How does a binder grip a surface that mixes positively charged lysines and arginines with oily methionines and exposed backbone? Charges need partners or water, methionines favor burial, and backbone hydrogen bonds demand precise alignment. A nanobody faces all three problems on this target, a YlxR domain-containing protein from Clostridia.

Target sequence: MKAKKVPMRMCLGCQEMKPKKELLRIVKKAHSDDVQVDLTGKISGRGCYVCRNIDCLEKALKSKRIEKALECPLPENLVDIIRKEVVNEQ

Starting nanobody: QVQLVETGGGLVQPGGSLRLSCTASGFTFGSYGMNWVRQAPGKGLEWLSGISSSGGTTYYADSVKGRFTISRDNAKNTLYLQMNSLQPDDTAVYFCARGDSPLEIYTIDYWGQGTQVTVSS

Modelled complex:
């Protein structure tokens, strides 16, 4: 019985598993405290994912799941950048 | 090739228990974190639980914490999910899933065909 191969990640907003390519990646870069949106999927570091919609982003922010997943706080200027990125994708 | 085979599903009354098993082959089982996920009728794919490659660390979704227990036996290439206090909302197809990154939590790359769990009076 063959397993299905679909790279999936959990959206930290709705907590459903989604294909990785449908999600916005947020990354804490390796060897630094820098956190940023990763549009390429190539930035090395600890990453987490949210659906590209405002409802899921706001749930993930309110629950602090992004900070828990990255093991670091989110500066407010980065939160604003993430919101702008999600709005542009909608 | 990677194979994941879930067994142990079935019909159970509310408040009952089931133990799911997943037998893995085609990869070095003890080198990977593993997960259980489920899909209820008409719903998305919900992450339930994960376990580190050694079995030393376990993680649970809030919806199942305290009721479900994930475990593994690396000598038998087998992943387990003990499900207690089952309710009708736990009715779903349950999938065994392999994790694909030690740096990213809640990851999967392969998942099985699933086993049906039905909780009904």

Residues are numbered sequentially along each chain, not by an antibody scheme. All structures and outcomes here are computed predictions, untested by experiment.

The binder's third hypervariable loop, CDR3, pairs with the backbone of target V6, M8 and M10 and forms salt bridges with target R9 and R25. Framework residues hold the target's N-terminal tail and M17. Each round makes one mutation in the working design, the best variant so far.

## Round 1: Position 108

What happens with I to E at position 108, in CDR3?

Prediction: The mutation is expected to destabilize the complex. Binder I108 pairs with the backbone of target M8 and rests against target M8 and M17. With glutamate, no reliable binding arrangement emerges, plausibly because a charge is costly to bury between methionines. Isoleucine stays.

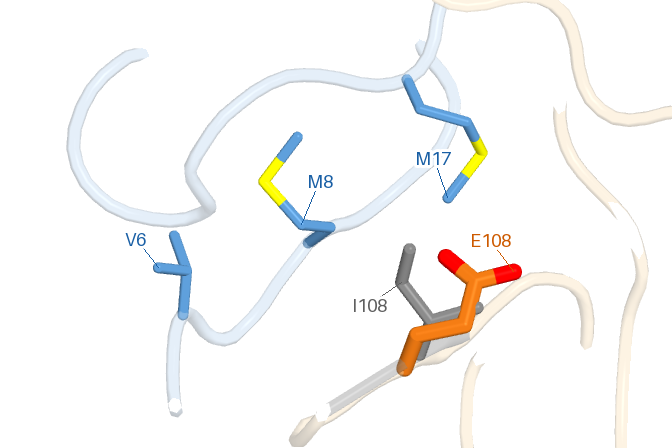
I to E at position 108, with the old side chain gray, the new one orange, and target V6, M8 and M17 blue. These views use one predicted model apiece and draw its polar contacts as dashes; the text goes by what most predictions agree on, which may be fewer bonds.

## Round 2: Position 109

How does the neighboring mutation, D to Q at position 109, fare?

Prediction: It is predicted to destabilize the complex, so aspartate remains. Binder D109 makes a backbone hydrogen bond with target V6, whereas glutamate only brushes target K5 and P7. Binder Q1 and Y110 also lose their packing against the tail, suggesting that the disturbance spreads.

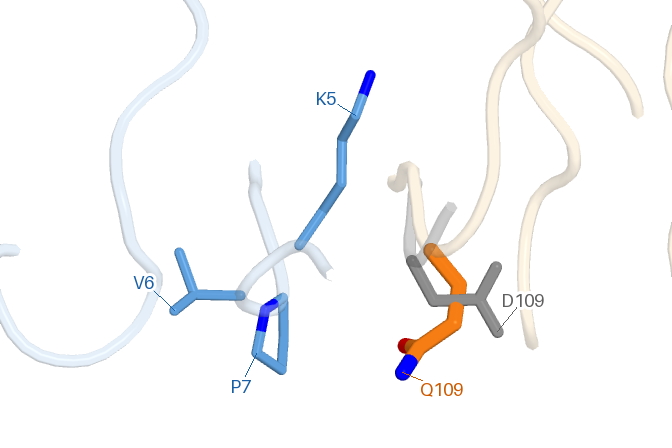
D to Q at position 109, beside target K5, V6 and P7.

## Round 3: Position 107

What does removing a CDR3 methyl group, through T to S at position 107, do?

Prediction: The change is predicted to stabilize the complex greatly, and S107 enters the working design. Both residues lie against target R9, so the differences appear nearby. Binder D100 gains packing with that arginine, V37 reaches target M17, and L103 bonds to the backbone of target G47, although Y106 loses its backbone bond to target M10. The smaller side chain may let the loop settle more comfortably.

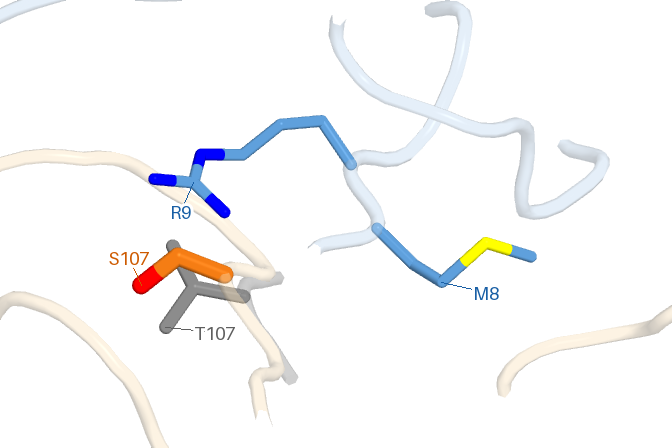
T to S at position 107, with target M8 and R9.

## Round 4: Position 106

What follows from Y to F at position 106, which removes a hydroxyl from CDR3?

Prediction: A large destabilization is expected, and tyrosine is kept. Binder Y106 touches target M10 and L12, while phenylalanine reaches only M10. Binder L103 also loses its bond to target G47, and I105 leaves target A69. The cost may come from a wider shift of the loop.

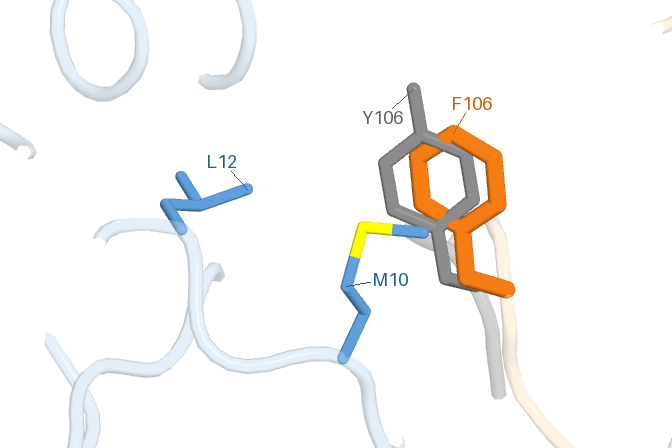
Y to F at position 106, with target M10 and L12.

## Round 5: Position 110

How does the target's lysine-rich tail respond to Y to E at position 110, in CDR3?

Prediction: This mutation is predicted to destabilize the complex strongly and is dropped. The tyrosine lies against target A3 and K5, but glutamate hardly reaches K5. Binder V2, Q3 and L4 lose tail contacts too. A broad ring apparently supports this stretch better than a complementary charge does.

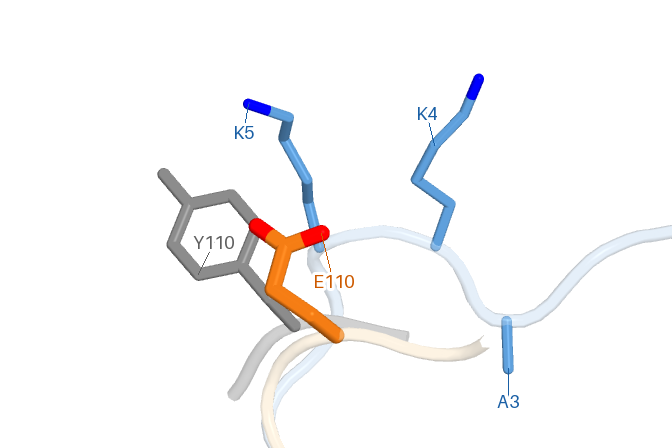
Y to E at position 110, near target A3, K4 and K5.

## Round 6: Position 109

What comes of a nonpolar, branched side chain, with D to V at position 109?

Prediction: The modelled complex is strongly destabilized, so D109 stays. Valine keeps the backbone bond to target V6 and adds packing against target K5, but binder D100 loses its salt bridge and packing with target R9. Preserving the local backbone bond is evidently not enough.

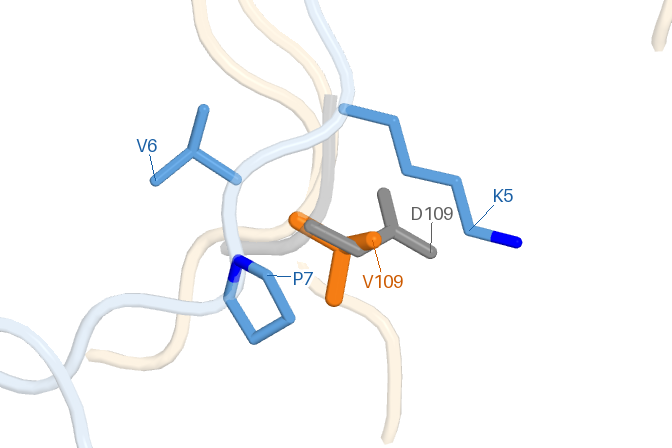
D to V at position 109, alongside target K5, V6 and P7.

## Round 7: Position 109

And what of a longer nonpolar residue, D to L at position 109?

Prediction: Leucine is predicted to destabilize the complex and is set aside. It retains the bond to target V6 and adds contact with target K5 and P7, so the contacts do not explain the result. Aspartate's negative charge may suit the basic tail even without a direct salt bridge.

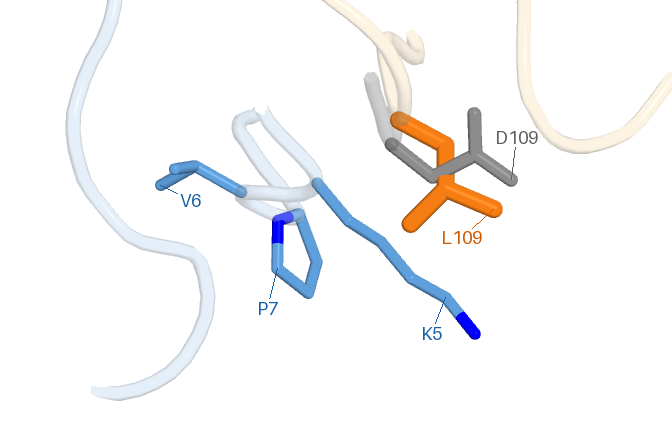
D to L at position 109, with target K5, V6 and P7.

## Round 8: Position 106

What is the effect of a positive charge, from Y to R at position 106?

Prediction: Arginine is expected to destabilize the complex, leaving the working design unchanged. It keeps contact with target M10 but not L12. Binder I108 gains packing with target M8, but E104 loses its salt bridge to target R9 and D100 its packing there. An extra positive charge may unsettle a loop facing arginines.

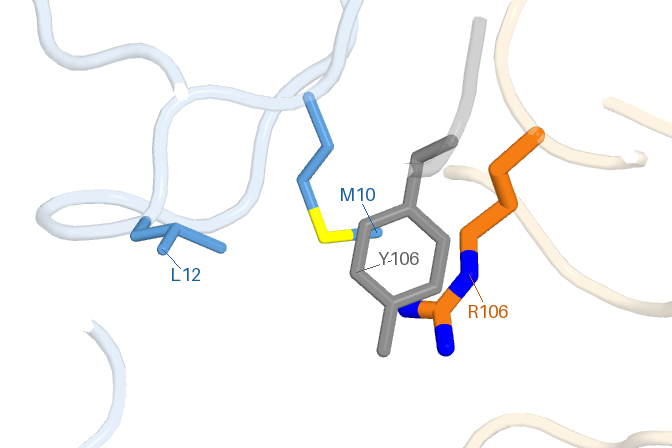
Y to R at position 106, near target M10 and L12.

## Round 9: Position 103

How does an added acid in CDR3, L to D at position 103, perform?

Prediction: It is predicted to destabilize the complex, and leucine remains. The backbone bond from binder L103 to target G47 disappears, and aspartate finds no lasting partner. Contacts elsewhere are both gained and lost. A negative charge seems to bring no automatic benefit on this basic surface.

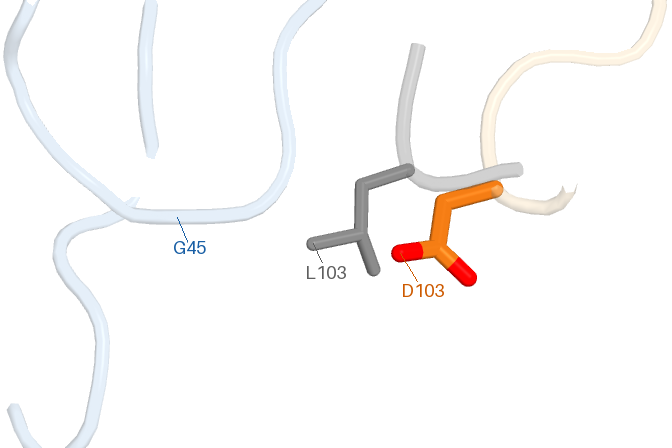
L to D at position 103, with target G45.

## Round 10: Position 108

What if the side chain loses one carbon, through I to V at position 108?

Prediction: Valine is predicted to stabilize the complex, so V108 joins S107 in the working design. Going into this round, isoleucine bonds to the backbone of target M8 but packs only against target M17. Valine keeps the bond and touches both methionines. Binder Y106 regains its backbone bond to target M10, although I105 leaves target A69. A compact nonpolar group probably fits this spot more easily.

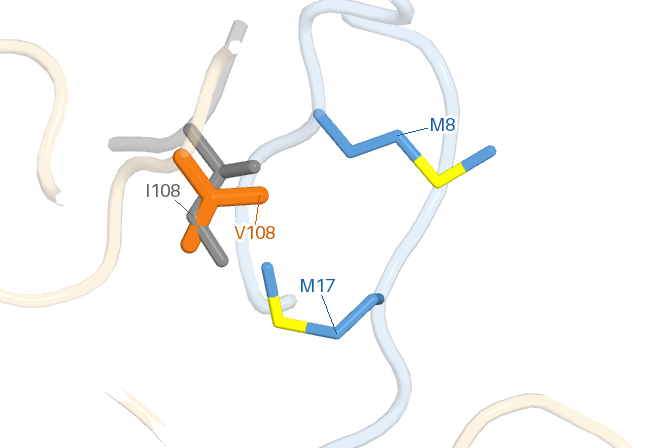
I to V at position 108, with target M8 and M17.

## Round 11: Position 103

With V108 in place, what does L to D at position 103 do?

Prediction: It again destabilizes the modelled complex and is not kept. Here leucine rests against target R46. Aspartate trades that contact for a backbone bond to target G47, while binder E104 loses its packing on that glycine. Since aspartate falls short with or without the bond, leucine's nonpolar character may be what counts.

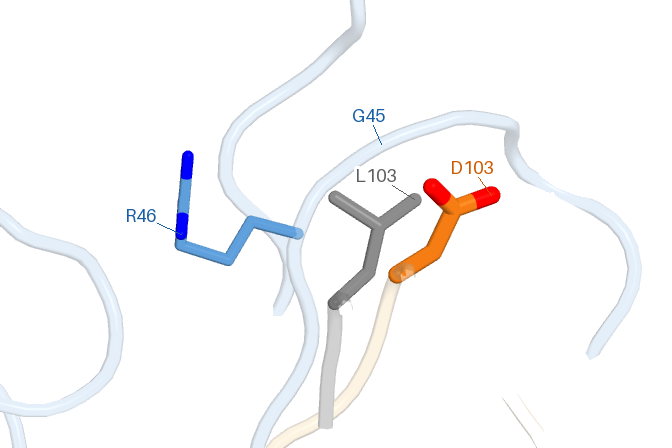
L to D at position 103, beside target G45 and R46.

## Round 12: Position 109

How is an aromatic ring received, with D to Y at position 109?

Prediction: The ring is expected to destabilize the complex severely, so aspartate stays. Tyrosine covers target K5, V6 and P7 but gives up the backbone bond to V6. Binder Q1, V2 and L4 lose tail contacts, which appears to outweigh new links from binder D62 to target Q15 and R65.

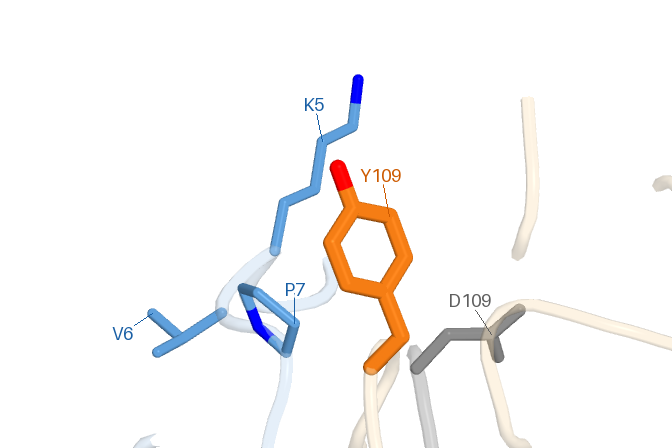
D to Y at position 109, near target K5, V6 and P7.

## Round 13: Position 109

What results from stiffening the backbone with D to P at position 109?

Prediction: Proline is predicted to destabilize the complex greatly and is discarded. No dependable bound structure emerges. Proline lacks an amide hydrogen and restricts backbone angles, either of which could disrupt the pairing that binder D109 makes with target V6.

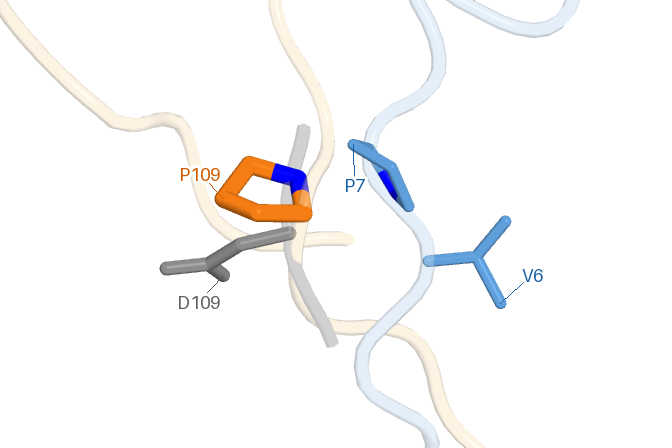
D to P at position 109, with target V6 and P7.

## Round 14: Position 100

What happens when a CDR3 acid becomes aromatic, through D to Y at position 100?

Prediction: Computed stability is about the same, and D100 is retained. The salt bridge to target R9 gives way to a glancing contact. Binder S107 gains a hydrogen bond to that arginine, which might offset part of the loss.

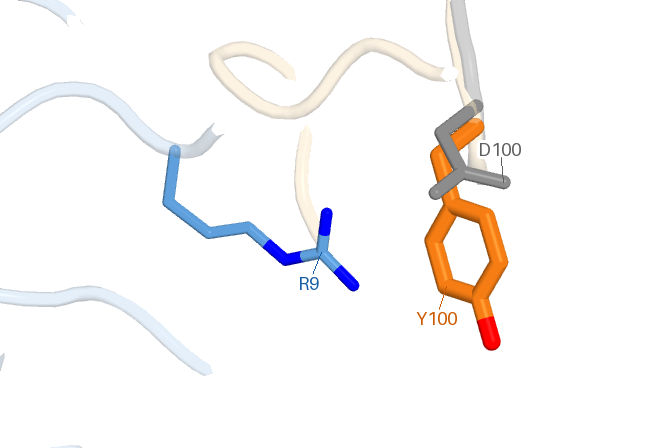
D to Y at position 100, beside target R9.

## Round 15: Position 100

What about keeping the shape without the charge, using D to N at position 100?

Prediction: The mutation is expected to leave stability essentially unchanged, and the working design keeps aspartate. Asparagine also loses the salt bridge and only grazes target R9, this time with no new bond from binder S107. The bridge therefore seems to contribute little, perhaps because binder E104 already pairs with that arginine.

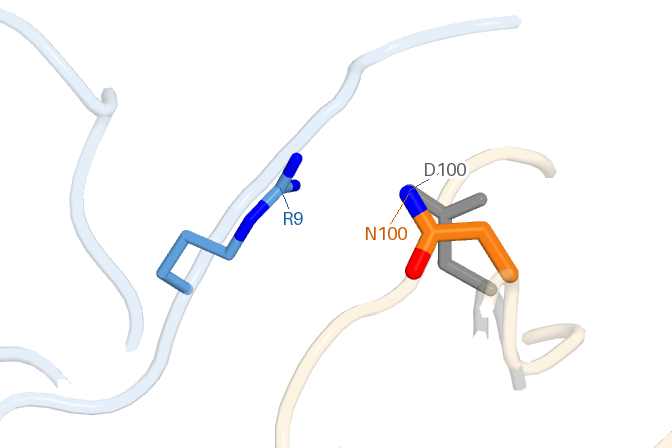
D to N at position 100, with target R9.

## Round 16: Position 106

How does a flexible nonpolar chain do, with Y to M at position 106?

Prediction: Methionine is predicted to destabilize the complex sharply and is not adopted. It still touches target M10, but loses both tyrosine's backbone bond to that residue and the contact with target L12. Matching one methionine with another appears insufficient.

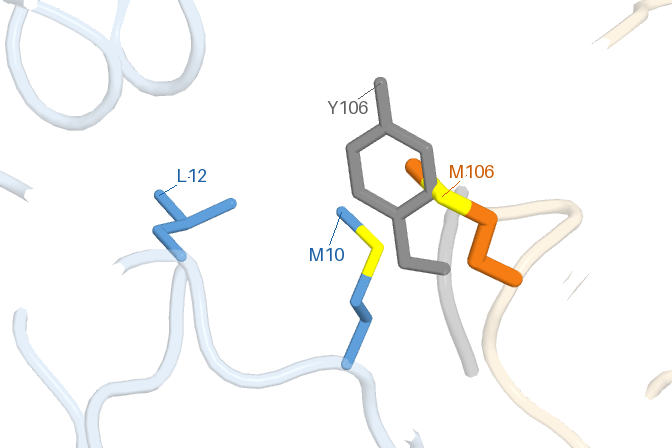
Y to M at position 106, alongside target M10 and L12.

## Round 17: Position 106

Where does a branched chain, from Y to L at position 106, leave the complex?

Prediction: It is greatly destabilized in the model, so tyrosine stays. Leucine preserves the backbone bond and packing with target M10 but misses target L12. Binder E104 loses its salt bridge to target R25, and L103 leaves target R46, suggesting that this side chain displaces the neighboring loop.

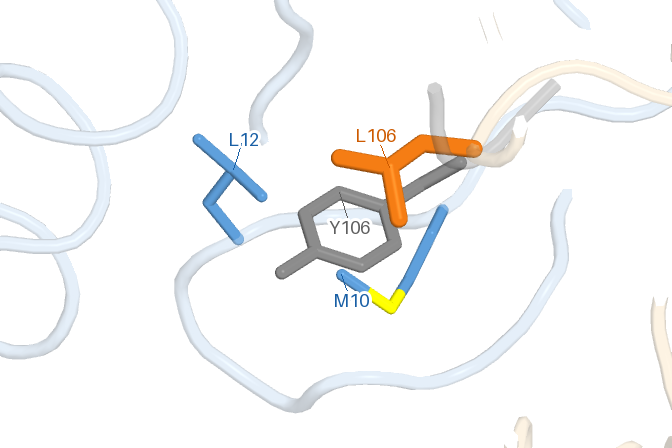
Y to L at position 106, with target M10 and L12.

## Round 18: Position 106

What does removing the side chain, with Y to G at position 106, do?

Prediction: Glycine is predicted to stabilize the complex and is carried forward. It gives up tyrosine's packing and backbone bond, only skimming target M8, R9, M10 and M17. Elsewhere, binder I105 returns to target A69, and framework D62 gains a hydrogen bond to target Q15 and a salt bridge to target R65. Glycine's small size and backbone freedom may allow a fit that the larger replacements cannot reach.

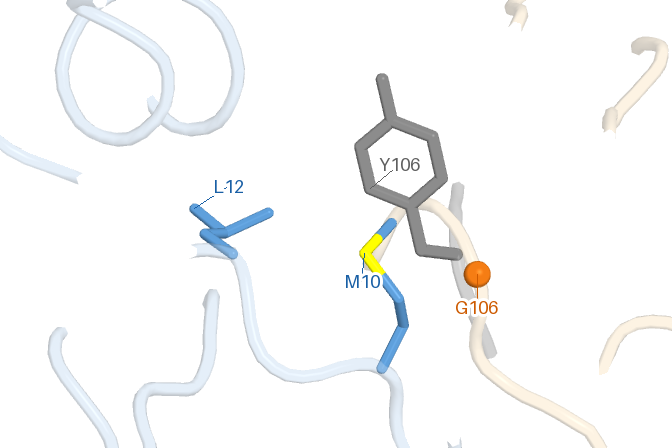
Y to G at position 106, near target M10 and L12.

## What the target wants

The best design overall combines S107, V108 and G106, and is predicted to form a far more stable complex than the starting nanobody.

Final sequence: QVQLVETGGGLVQPGGSLRLSCTASGFTFGSYGMNWVRQAPGKGLEWLSGISSSGGTTYYADSVKGRFTISRDNAKNTLYLQMNSLQPDDTAVYFCARGDSPLEIGSVDYWGQGTQVTVSS

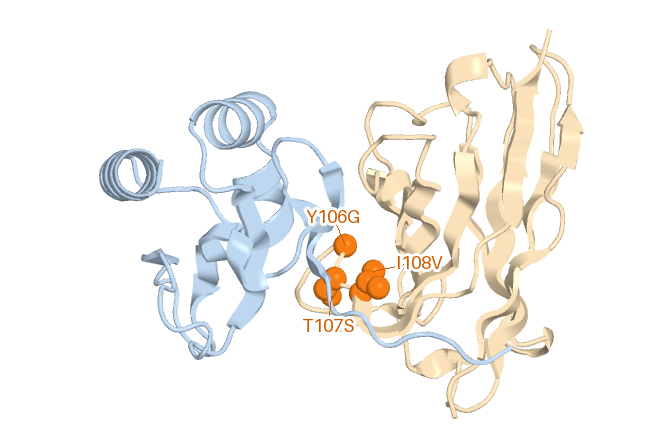
The whole final complex, with the target pale blue, the binder pale orange, and side chains that differ from the start as orange spheres.

The predictions favor a binder that follows the target's exposed backbone, pairing binder V2, W111, D109 and V108 with target A3, K4, V6 and M8, respectively. Nonpolar framework residues V37, L45, W47 and W111 cover the target's methionines, while binder E104 and D62 meet its arginines. Of these residues, only positions 108 and 109 are varied here, so the other roles rest on modelled contacts alone.

Within CDR3, the predictions favor leucine at 103, a small serine at 107, a compact nonpolar valine at 108, aspartate at 109 and tyrosine's ring at 110. Position 106 does best with glycine, followed by tyrosine, while position 100 tolerates losing its charge. They argue against acids at 103, 108 or 110, against phenylalanine, methionine, leucine or arginine at 106, and against replacing D109, even with a side chain that touches more of the target.